The target is ribosomal protein L23 from Ignisphaera, a component of the large (50S) ribosomal subunit. The site consists mainly of two loops and the helices beside them, and the binder is an antibody Fv.

Target sequence: MNNEESRIVDKNKTVISFVTTEKAYLLAEKYNYIVIKTYRSVNKKQIKEFIEKSYNVKVVKVNTLIDRDGYKKAYVKLAPEYRALDIMERTSR

Starting Fv: VH: QVQLVQSGAEVKKPGASVKVSCKASGYSITDYSMNWMRQAPGQGLEWMGWIAAYDGSIKYADKFQGRVTFTLDTSISTAYMELSRLRSDDTAVYYCARAPEGAPAFAYWGQGTLVTVSS VL: DVVMTQSPLSLPVTLGQPASISCRSSQSLDSIFSLTRFHWYLQKPGQSPQLLIYKVSDRASGVPDRFSGSGSGTDFTLKISRVEAEDVGVYYCMQAFPNSPTFGQGTKLEIK

This is the structural model for those sequences.
């Protein structure tokens, strides 16, 4: 447990990247979602567990779709006591 | 306005169980975690765990693992905490509490339920 | 578990005078998420605890501006610029990092 962890330790590389477009920031601000890109083989449970453990937050739900580039895009809603923007600002580095 | 109203005081014998209710109003209990704390007479606050309806998850503090059970009845907007195999040192005021938006703090507290365990 | 240590445990204060309560955590609470999960509560005699300060320095709704919080890392402070009779009670610090909250032992503030 380390609050100074600046990068994600992920043995199986569950998350490729965070989506940081203007629309993704709007979703974070308005609806408390983070948007991530991941491999097609990664399921909703794996995404939820990774985000909760890596950022010490609670995830309400995960919705996924397969994007035009063949990767999975995941919409991860955080519980209201956690702010998606806080996570996204960290990952924009 | 968020309100949390708890069941009344209880007197129990060692070895018994107690079930404390926490009725929520002013919000949907499926949207937030419900937290439980206790406070022995003259002592500090102790977190017991949480339950979340939105994903069915529960976390019990290590000290209470195996003796405490959290449940929800969403149809009546009520959370329950059951503590089994009661001992005299379980005598305490028990509280339910909920966080506000944007902070994992406890902004909303029930009025407390005194549970007295004595022979 | 993160251990929260308050000092003093008993704080007699003359009305109108300032008061200061310290809380030290057993590990750094500095947040890489743009917030610190550290909070203060006041429990007045015979009442449930009430949230006083959240995220180190933000006052909860209805809390007078004579209350202020500060700190970072392992060291946090609650200050009351001018103690009033209604401020009597027990003050608790709490951390919510990781997601298993722990409270300090409490500081009992009394008017002497």
């Amino acid at each position: 447990m380390n609050n100074e962890e600046s990068r994600i330790v992920d043995k199986n590389k569950t998350v490729i990247s965070f989506v940081t477009t203007e629309k993704a920031y709007l979703l974070a601000e308005k609806y408390n979602y983070i948007v991530i890109k991941t491999y097609r083989s990664v399921n909703k449970k794996q995404i939820k567990e990774f985000i909760e453990k890596s950022y010490n937050v609670k995830v309400v739900k995960v919705n996924t779709l397969i994007d035009r580039d063949g990767y999975k895009k995941a919409y991860v809603k955080l519980a209201p006591e956690y702010r998606a923007l806080d996570i996204m600002e960290r990952t924009s580095r | 306005q968020v309100q949390l109203v708890q069941s009344g005081a209880e007197v129990k014998k060692p070895g018994a169980s107690v079930k404390v209710s926490c009725k929520a109003s002013g919000y949907s209990i499926t949207d937030y975690s419900m937290n439980w704390m206790r406070q022995a007479p003259g002592q500090g606050l102790e977190w017991m765990g949480w339950i979340a309806a939105y994903d069915g998850s529960i976390k019990y503090a290590d000290k209470f693992q195996g003796r405490v059970t959290f449940t929800l009845d969403t149809s009546i907007s009520t959370a329950y905490m059951e503590l089994s195999r009661l001992r005299s040192d379980d005598t305490a005021v028990y509280y339910c509490a909920r966080a506000p938006e944007g902070a994992p703090a406890f902004a909303y507290w029930g009025q407390g339920t005194l549970v007295t365990v004595s022979s | 578990d993160v251990v929260m240590t308050q000092s003093p445990l008993s704080l007699p204060v003359t009305l109108g005078q300032p008061a200061s309560i310290s809380c030290r955590s057993s590990q750094s609470l500095d947040s890489i998420f743009s917030l610190t999960r550290f909070h203060w509560y006041l429990q007045k005699p015979g009442q449930s605890p009430q949230l006083l300060i959240y995220k180190v320095s933000d006052r909860a709704s209805g809390v007078p501006d004579r209350f202020s919080g500060s700190g970072s890392g392992t060291d946090f402070t609650l200050k009351i610029s001018r103690v009033e009779a209604e401020d009597v009670g027990v003050y608790y610090c709490m951390q919510a990092f990781p997601n298993s909250p722990t409270f300090g032992q409490g500081t009992k503030l009394e008017i002497k």

Numbering is sequential along each chain. Antibody residues are marked heavy or light, and unmarked residues belong to the target. The structures and binding changes described here all come from a model, so experiments might tell a different story.

At the start, CDR-H3 runs along the target's P80–Y82 loop, making backbone hydrogen bonds to P80 and E81. CDR-H2 gathers around K58 and reaches K48, while the light chain covers Y55, N56 and R90. Each candidate is made from, and compared with, the best design so far, called the working design.

## Candidate 1: light S28Y and light I32W

With light S28Y and light I32W together, predicted binding is stronger. Both lie in CDR-L1, where light position 28 has no steady target contact as either serine or tyrosine. Light I32 rests against E5 and R90, whereas the tryptophan makes a backbone hydrogen bond with R90. That makes light W32 the likelier contributor, though the two effects cannot be separated. Both mutations enter the working design.

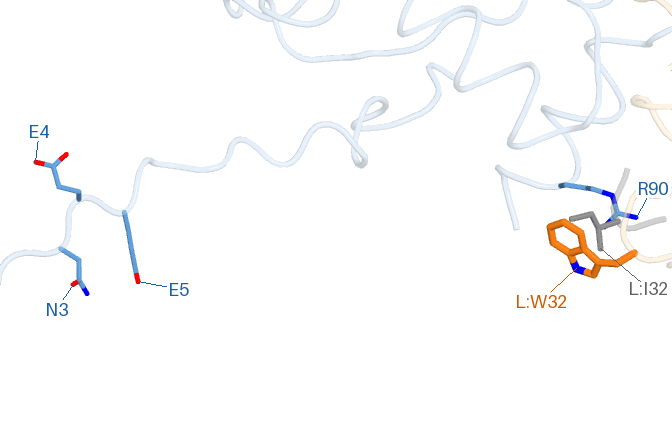
Light I32W near N3, E4, E5 and R90, with the old side chain gray, the new one orange and target residues blue. Here and below, any dashes link polar atoms that lie close in one sampled model; a bond that most other predictions lack is treated as absent in the text.

## Candidate 2: heavy Y32W

Predicted affinity rises with heavy Y32W, in CDR-H1. Tyrosine and tryptophan both lie against P80, so the partner stays the same. Proline rings sit well on aromatic faces, and the broader indole probably covers this one more fully. The mutation is carried forward.

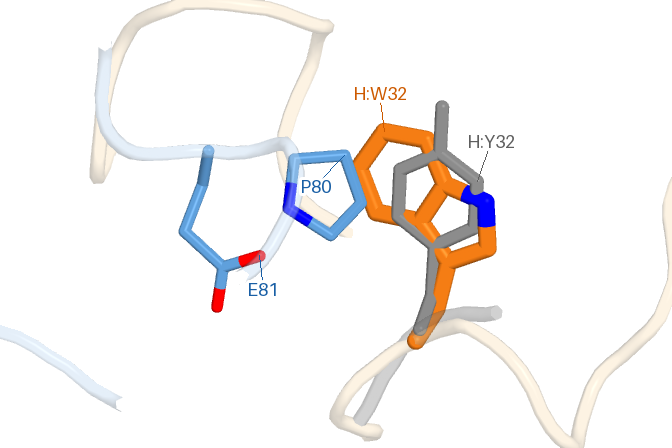
Heavy Y32W beside the target's P80 and E81.

## Candidate 3: light R37E

Light R37E reduces predicted binding. This CDR-L1 arginine hydrogen-bonds to the backbone of Y55 and N56 and leans on N56 and Y82, while glutamate holds no steady contact. It is shorter and cannot donate hydrogen bonds to backbone carbonyls, which likely explains the loss. Elsewhere, heavy Y54 loses K58, and light K55 moves away from the like-charged R83. The arginine stays.

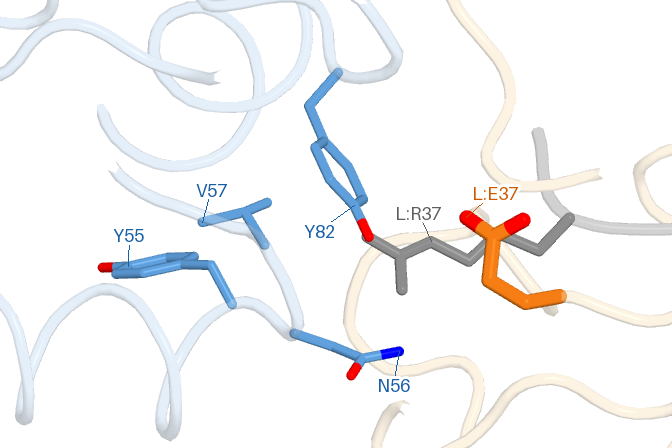
Light R37E with Y55, N56, V57 and Y82 of the target.

## Candidate 4: heavy W32S

The heavy W32S variant is predicted to bind far more weakly. Tryptophan covers P80, but with serine the antibody cannot be placed reliably on the target, so there are no new contacts to read. Presumably a small polar side chain cannot replace the ring surface offered to the proline. The working design is unchanged.

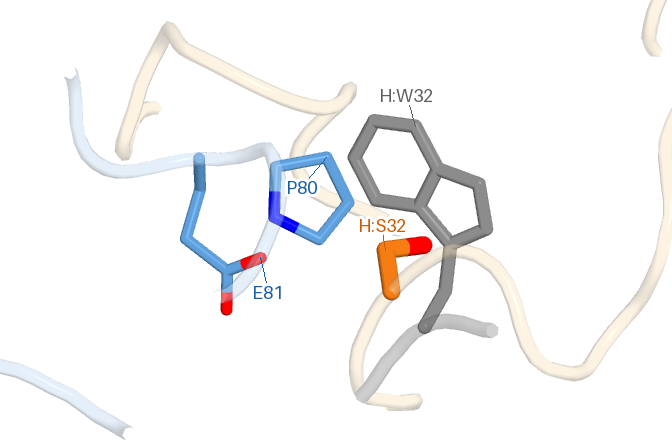
Heavy W32S near P80 and E81, with the variant laid onto the working design's pose.

## Candidate 5: heavy G102D

Predicted affinity falls with heavy G102D, in CDR-H3. The backbone hydrogen bond to P80 survives, and the aspartate adds a contact with R83. Meanwhile light W32 loses its hydrogen bond to R90, light F33 picks up that residue, and light K55 parts from R83. An acid beside arginine looks attractive, but this turn may need glycine's conformational freedom or its lack of bulk. Glycine is retained.

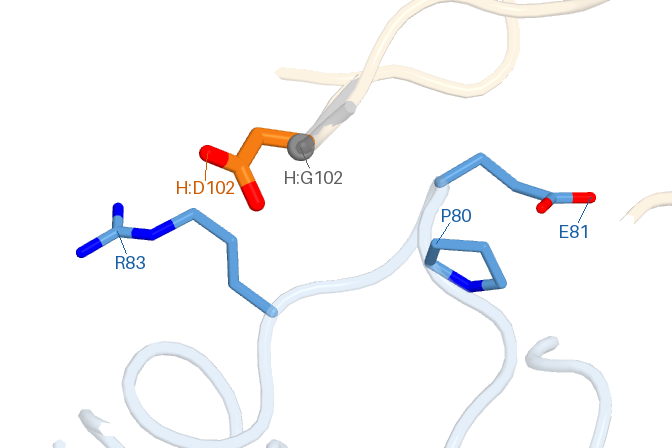
Heavy G102D alongside P80, E81 and R83.

## Candidate 6: heavy S33N

Heavy S33N gives weaker predicted binding. The CDR-H1 serine only grazes E81, and asparagine forms a hydrogen bond to it, so the contacts alone do not explain the result. The new bond may fail to repay the cost of fitting and desolvating a larger amide. Serine stays.

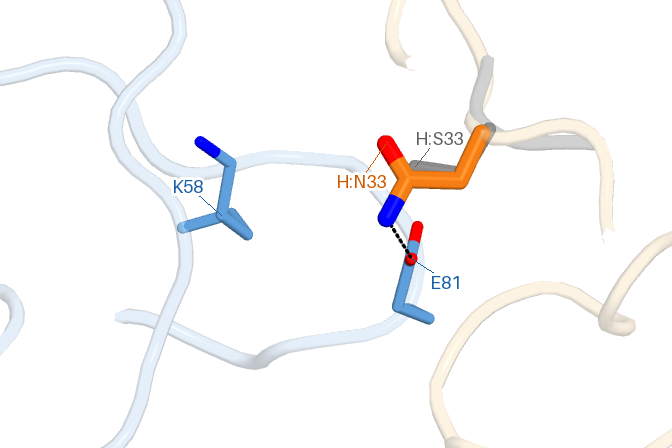
Heavy S33N with the target's K58 and E81.

## Candidate 7: heavy W32L

With heavy W32L, predicted binding is greatly reduced. The tryptophan's contact with P80 gives way to a complex too uncertain to interpret. Since leucine fares poorly as serine does, hydrophobicity alone seems insufficient, and a broad, flat aromatic face is probably what P80 needs. Tryptophan remains in the working design.

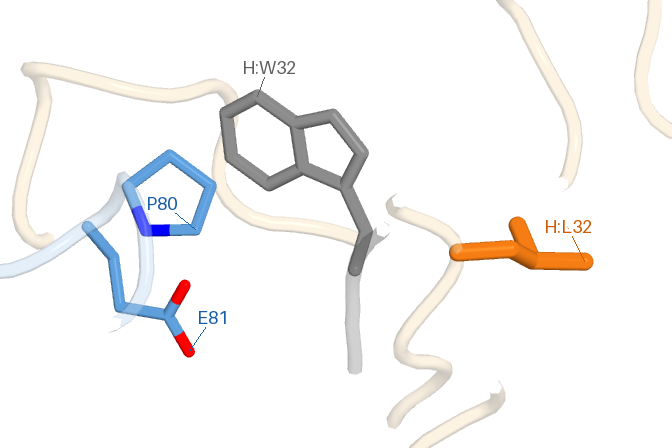
Heavy W32L beside P80 and E81, with the variant superimposed on the working design's pose.

## Candidate 8: heavy A103K

Predicted affinity falls sharply with heavy A103K. The CDR-H3 alanine shares a backbone hydrogen bond with E81, and the lysine variant has no dependable binding geometry. Although lysine would complement the glutamate's charge, the main chains approach closely here and may leave no room for a long side chain. The mutation is dropped.

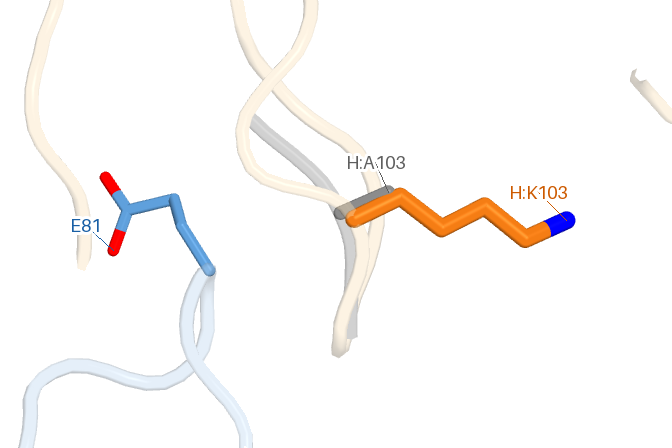
Heavy A103K next to the target's E81.

## Candidate 9: light F97G

Light F97G leaves predicted binding essentially unchanged. The CDR-L3 phenylalanine lies against N56, and glycine gives up that contact. At R90, a salt bridge from light D30 appears as the hydrogen bond from light W32 disappears. Either the ring contributes little or this rearrangement compensates for it. The working design keeps phenylalanine.

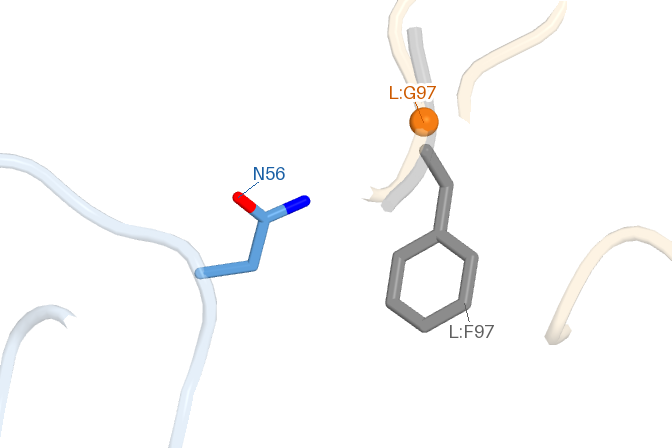
Light F97G beside the target's N56.

## Candidate 10: heavy W50Y and heavy Y54F

Combining heavy W50Y with heavy Y54F weakens predicted binding. Both CDR-H2 positions keep their partners: K58 for heavy 50, and K58, V60 and A79 for heavy 54. Farther away, light W32 loses its hydrogen bond to R90. A smaller ring against the lysine or the missing tyrosine hydroxyl could be responsible, but the pair does not distinguish them. Neither is kept.

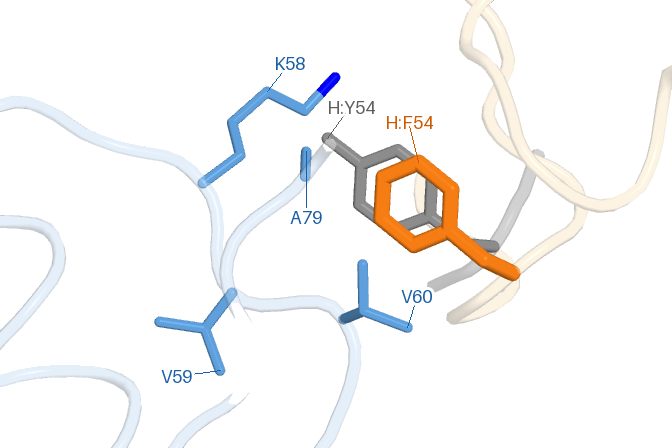
Heavy Y54F with K58, V59, V60 and A79.

## Candidate 11: light S31T

Predicted affinity holds about level with light S31T. This CDR-L1 serine just brushes R90, and threonine makes no steady contact, while nearby light L35 comes to rest against D86. The position appears peripheral enough to tolerate an extra methyl group. With no clear gain, serine stays.

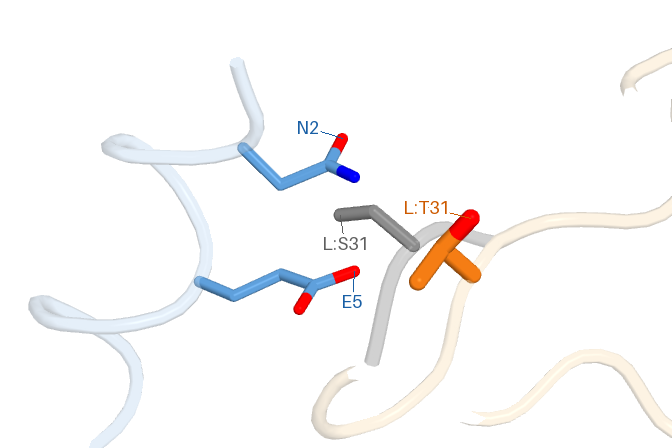
Light S31T near the target's N2 and E5.

## Candidate 12: heavy W50L

The antibody carrying heavy W50L is predicted to bind more weakly. Tryptophan lies along K58, whereas leucine has no lasting contact with the target. An indole can engage both the aliphatic stem and the charged tip of a lysine, and leucine probably lacks the reach as well as the aromatic face. Heavy W50 is retained.

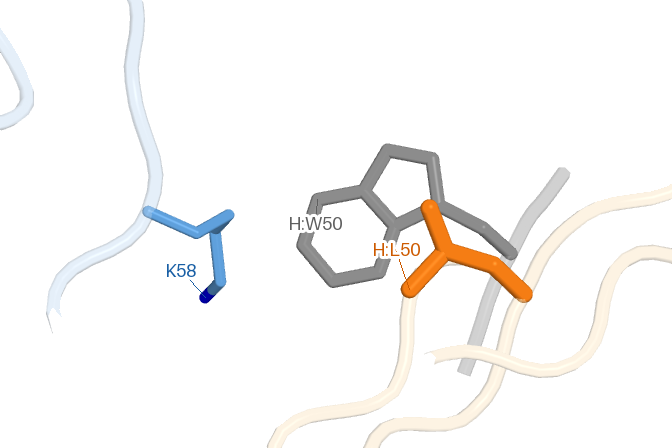
Heavy W50L next to the target's K58.

## Candidate 13: heavy P100D and light T36N

With heavy P100D and light T36N, predicted binding is about the same. Heavy position 100, in CDR-H3, skims P80 and E81 before and after, and light position 36, in CDR-L1, has no steady contact in either form. The antibody does shift: heavy W32 meets E81, light W32 meets D86, and light A96 gains a backbone hydrogen bond with N56. Heavy D55 moves away from the like-charged E52, and light W32 loses its bond to R90. These changes may roughly cancel, and neither mutation is adopted.

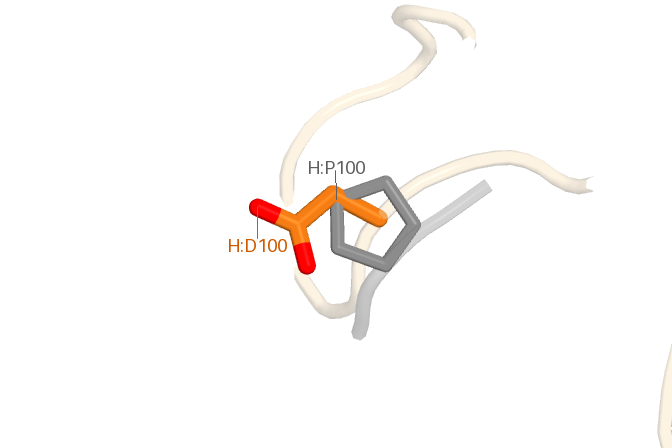
Heavy P100D, with no target residue close enough to be drawn.

## Candidate 14: heavy P100R

Heavy P100R improves predicted binding. Proline makes glancing contact with P80 and E81, arginine does so only with E81, and light R37 no longer rests against N56. Nothing there clearly accounts for the gain. Longer-range attraction to E81 or a change in loop flexibility is possible, although aspartate brings no evident penalty in candidate 13, which cautions against a simple charge argument. Heavy R100 joins the working design.

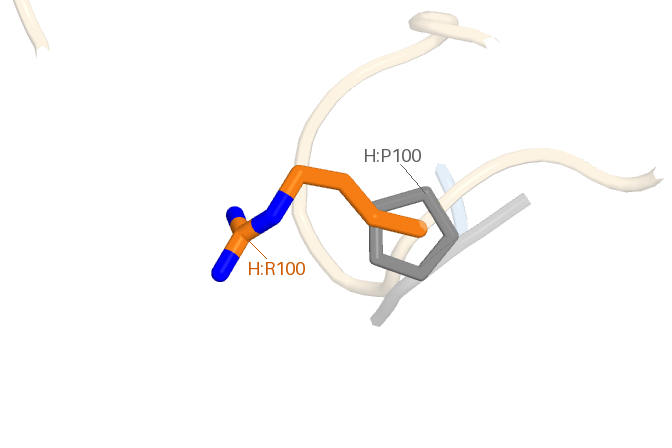
Heavy P100R, with no target residue near enough to appear.

## Candidate 15: heavy D55Y and heavy P104Y

Predicted binding is far weaker with heavy D55Y and heavy P104Y. In the working design, heavy D55 in CDR-H2 forms a salt bridge with K48 while sitting near E52, and heavy P104 in CDR-H3 rests on Y82. The double mutant yields no trustworthy arrangement on the target. Losing a charge pair and a proline that may shape the loop could both matter. Both mutations are set aside.

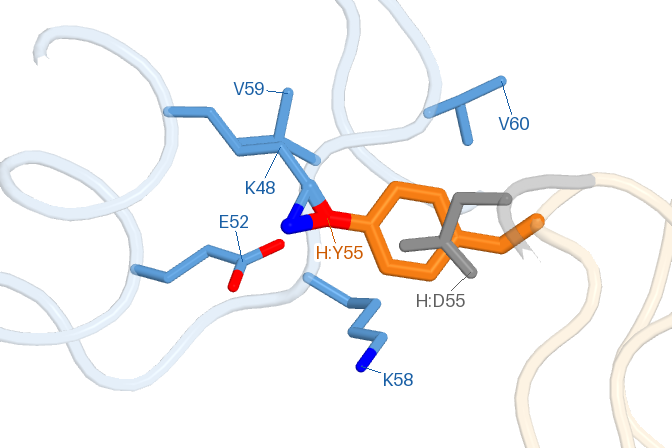
Heavy D55Y among K48, E52, K58, V59 and V60.

## Candidate 16: heavy G102V and light W32Y

Heavy G102V with light W32Y produces a large fall in predicted affinity. Valine preserves the backbone bond to P80 and adds contact with R83. The tyrosine keeps the tryptophan's contact with R90, adds a backbone hydrogen bond to it and reaches Y55. Heavy S33 also bonds to E81, and light R37 settles back against N56.

These added contacts do not explain the loss. Candidate 5 casts suspicion on replacing the glycine, but neither mutation is tested alone, and neither is kept.

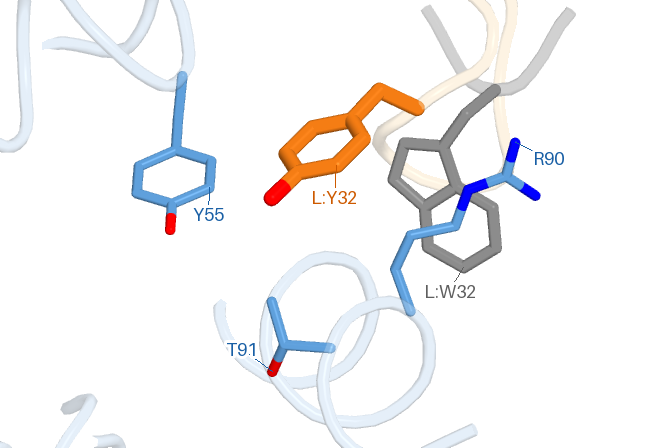
Light W32Y near Y55, R90 and T91, with the old binder laid onto the new pose.

## Candidate 17: heavy D55Y

On its own, heavy D55Y reduces predicted binding. The salt bridge to K48 dwindles to a marginal touch, which apparently outweighs removing an acid from beside E52. A new salt bridge from light D30 to R90 and a hydrogen bond from light R37 to N56 do not make up the difference. The drop is smaller than in candidate 15, suggesting that heavy P104Y adds damage there. Aspartate stays.

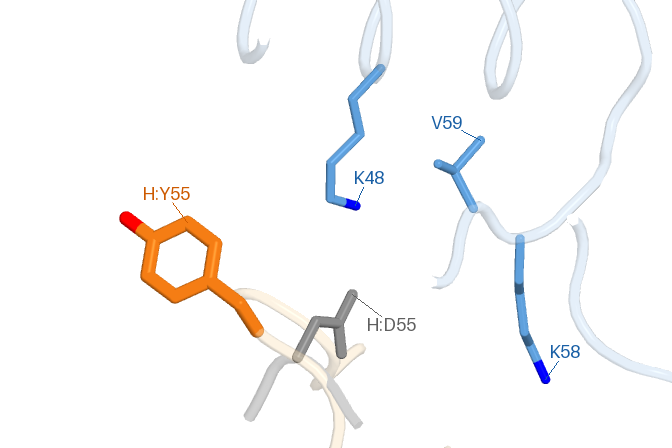
Heavy D55Y with the target's K48, K58 and V59.

## Candidate 18: heavy A103G and light W32F

The variant with heavy A103G and light W32F is predicted to bind much more weakly. Beforehand, heavy A103 bonds to the backbone of E81 and light W32 lies against R90; afterward, the antibody's placement is unreliable. Glycine may loosen CDR-H3, and phenylalanine offers the arginine less surface, but their shares are unresolved. Neither mutation is carried forward.

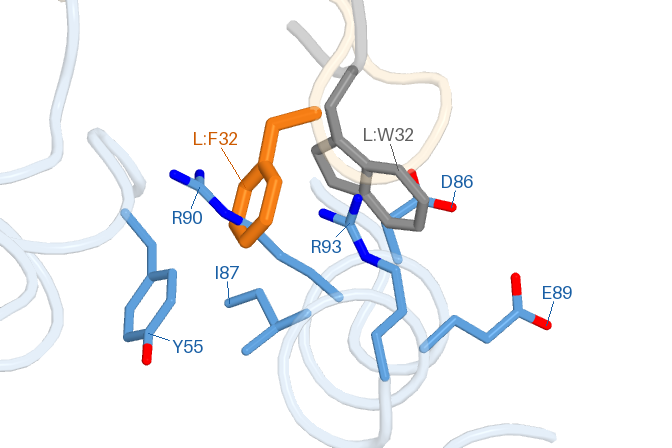
Light W32F near Y55, D86, I87 and R90, with the variant laid onto the working design's pose.

## The final design and what the target wants

The best design is candidate 14, which carries light S28Y, light I32W, heavy Y32W and heavy P100R. It is predicted to bind far more tightly than the start, with moderate confidence in the modelled interface.

Final Fv: VH: QVQLVQSGAEVKKPGASVKVSCKASGYSITDWSMNWMRQAPGQGLEWMGWIAAYDGSIKYADKFQGRVTFTLDTSISTAYMELSRLRSDDTAVYYCARAREGAPAFAYWGQGTLVTVSS VL: DVVMTQSPLSLPVTLGQPASISCRSSQYLDSWFSLTRFHWYLQKPGQSPQLLIYKVSDRASGVPDRFSGSGSGTDFTLKISRVEAEDVGVYYCMQAFPNSPTFGQGTKLEIK

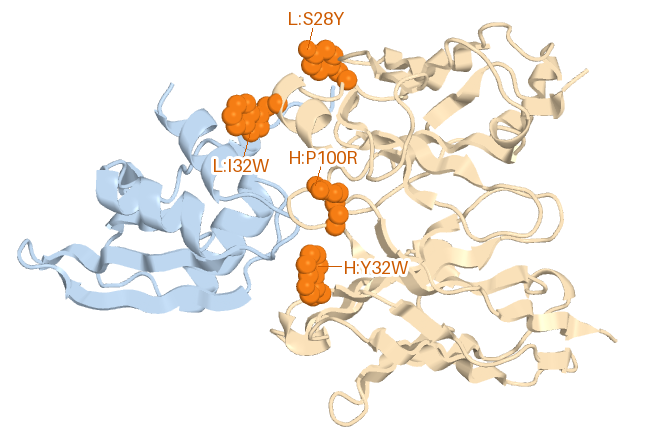
The whole final complex, with the target pale blue, the binder pale orange and side chains that differ from the start as orange spheres.

The predictions favor a close fit around the P80–Y82 loop. Heavy position 32 needs an aromatic face against P80, with tryptophan ahead of tyrosine and serine or leucine far behind tryptophan. Heavy G102 and heavy A103 supply backbone hydrogen bonds and are best left as glycine and alanine, with heavy P104 against Y82. Arginine is favored at heavy 100, for reasons the contacts leave open.

On either side, the predictions favor a large aromatic at heavy 50 against K58, an acid at heavy 55 for K48, and arginine at light 37 to bond with the backbone of Y55 and N56. Tyrosine at heavy 54 and tryptophan at light 32, beside R90, are supported only by paired mutations. Light positions 31 and 97 appear more forgiving.

The changes to avoid are adding bulk where CDR-H3 meets the target backbone, removing the aromatic rings at heavy 32 and 50, and giving up the charged side chains at heavy 55 and light 37. An extra contact is not enough reason to keep a mutation, since several candidates gain contacts while their predicted affinity falls.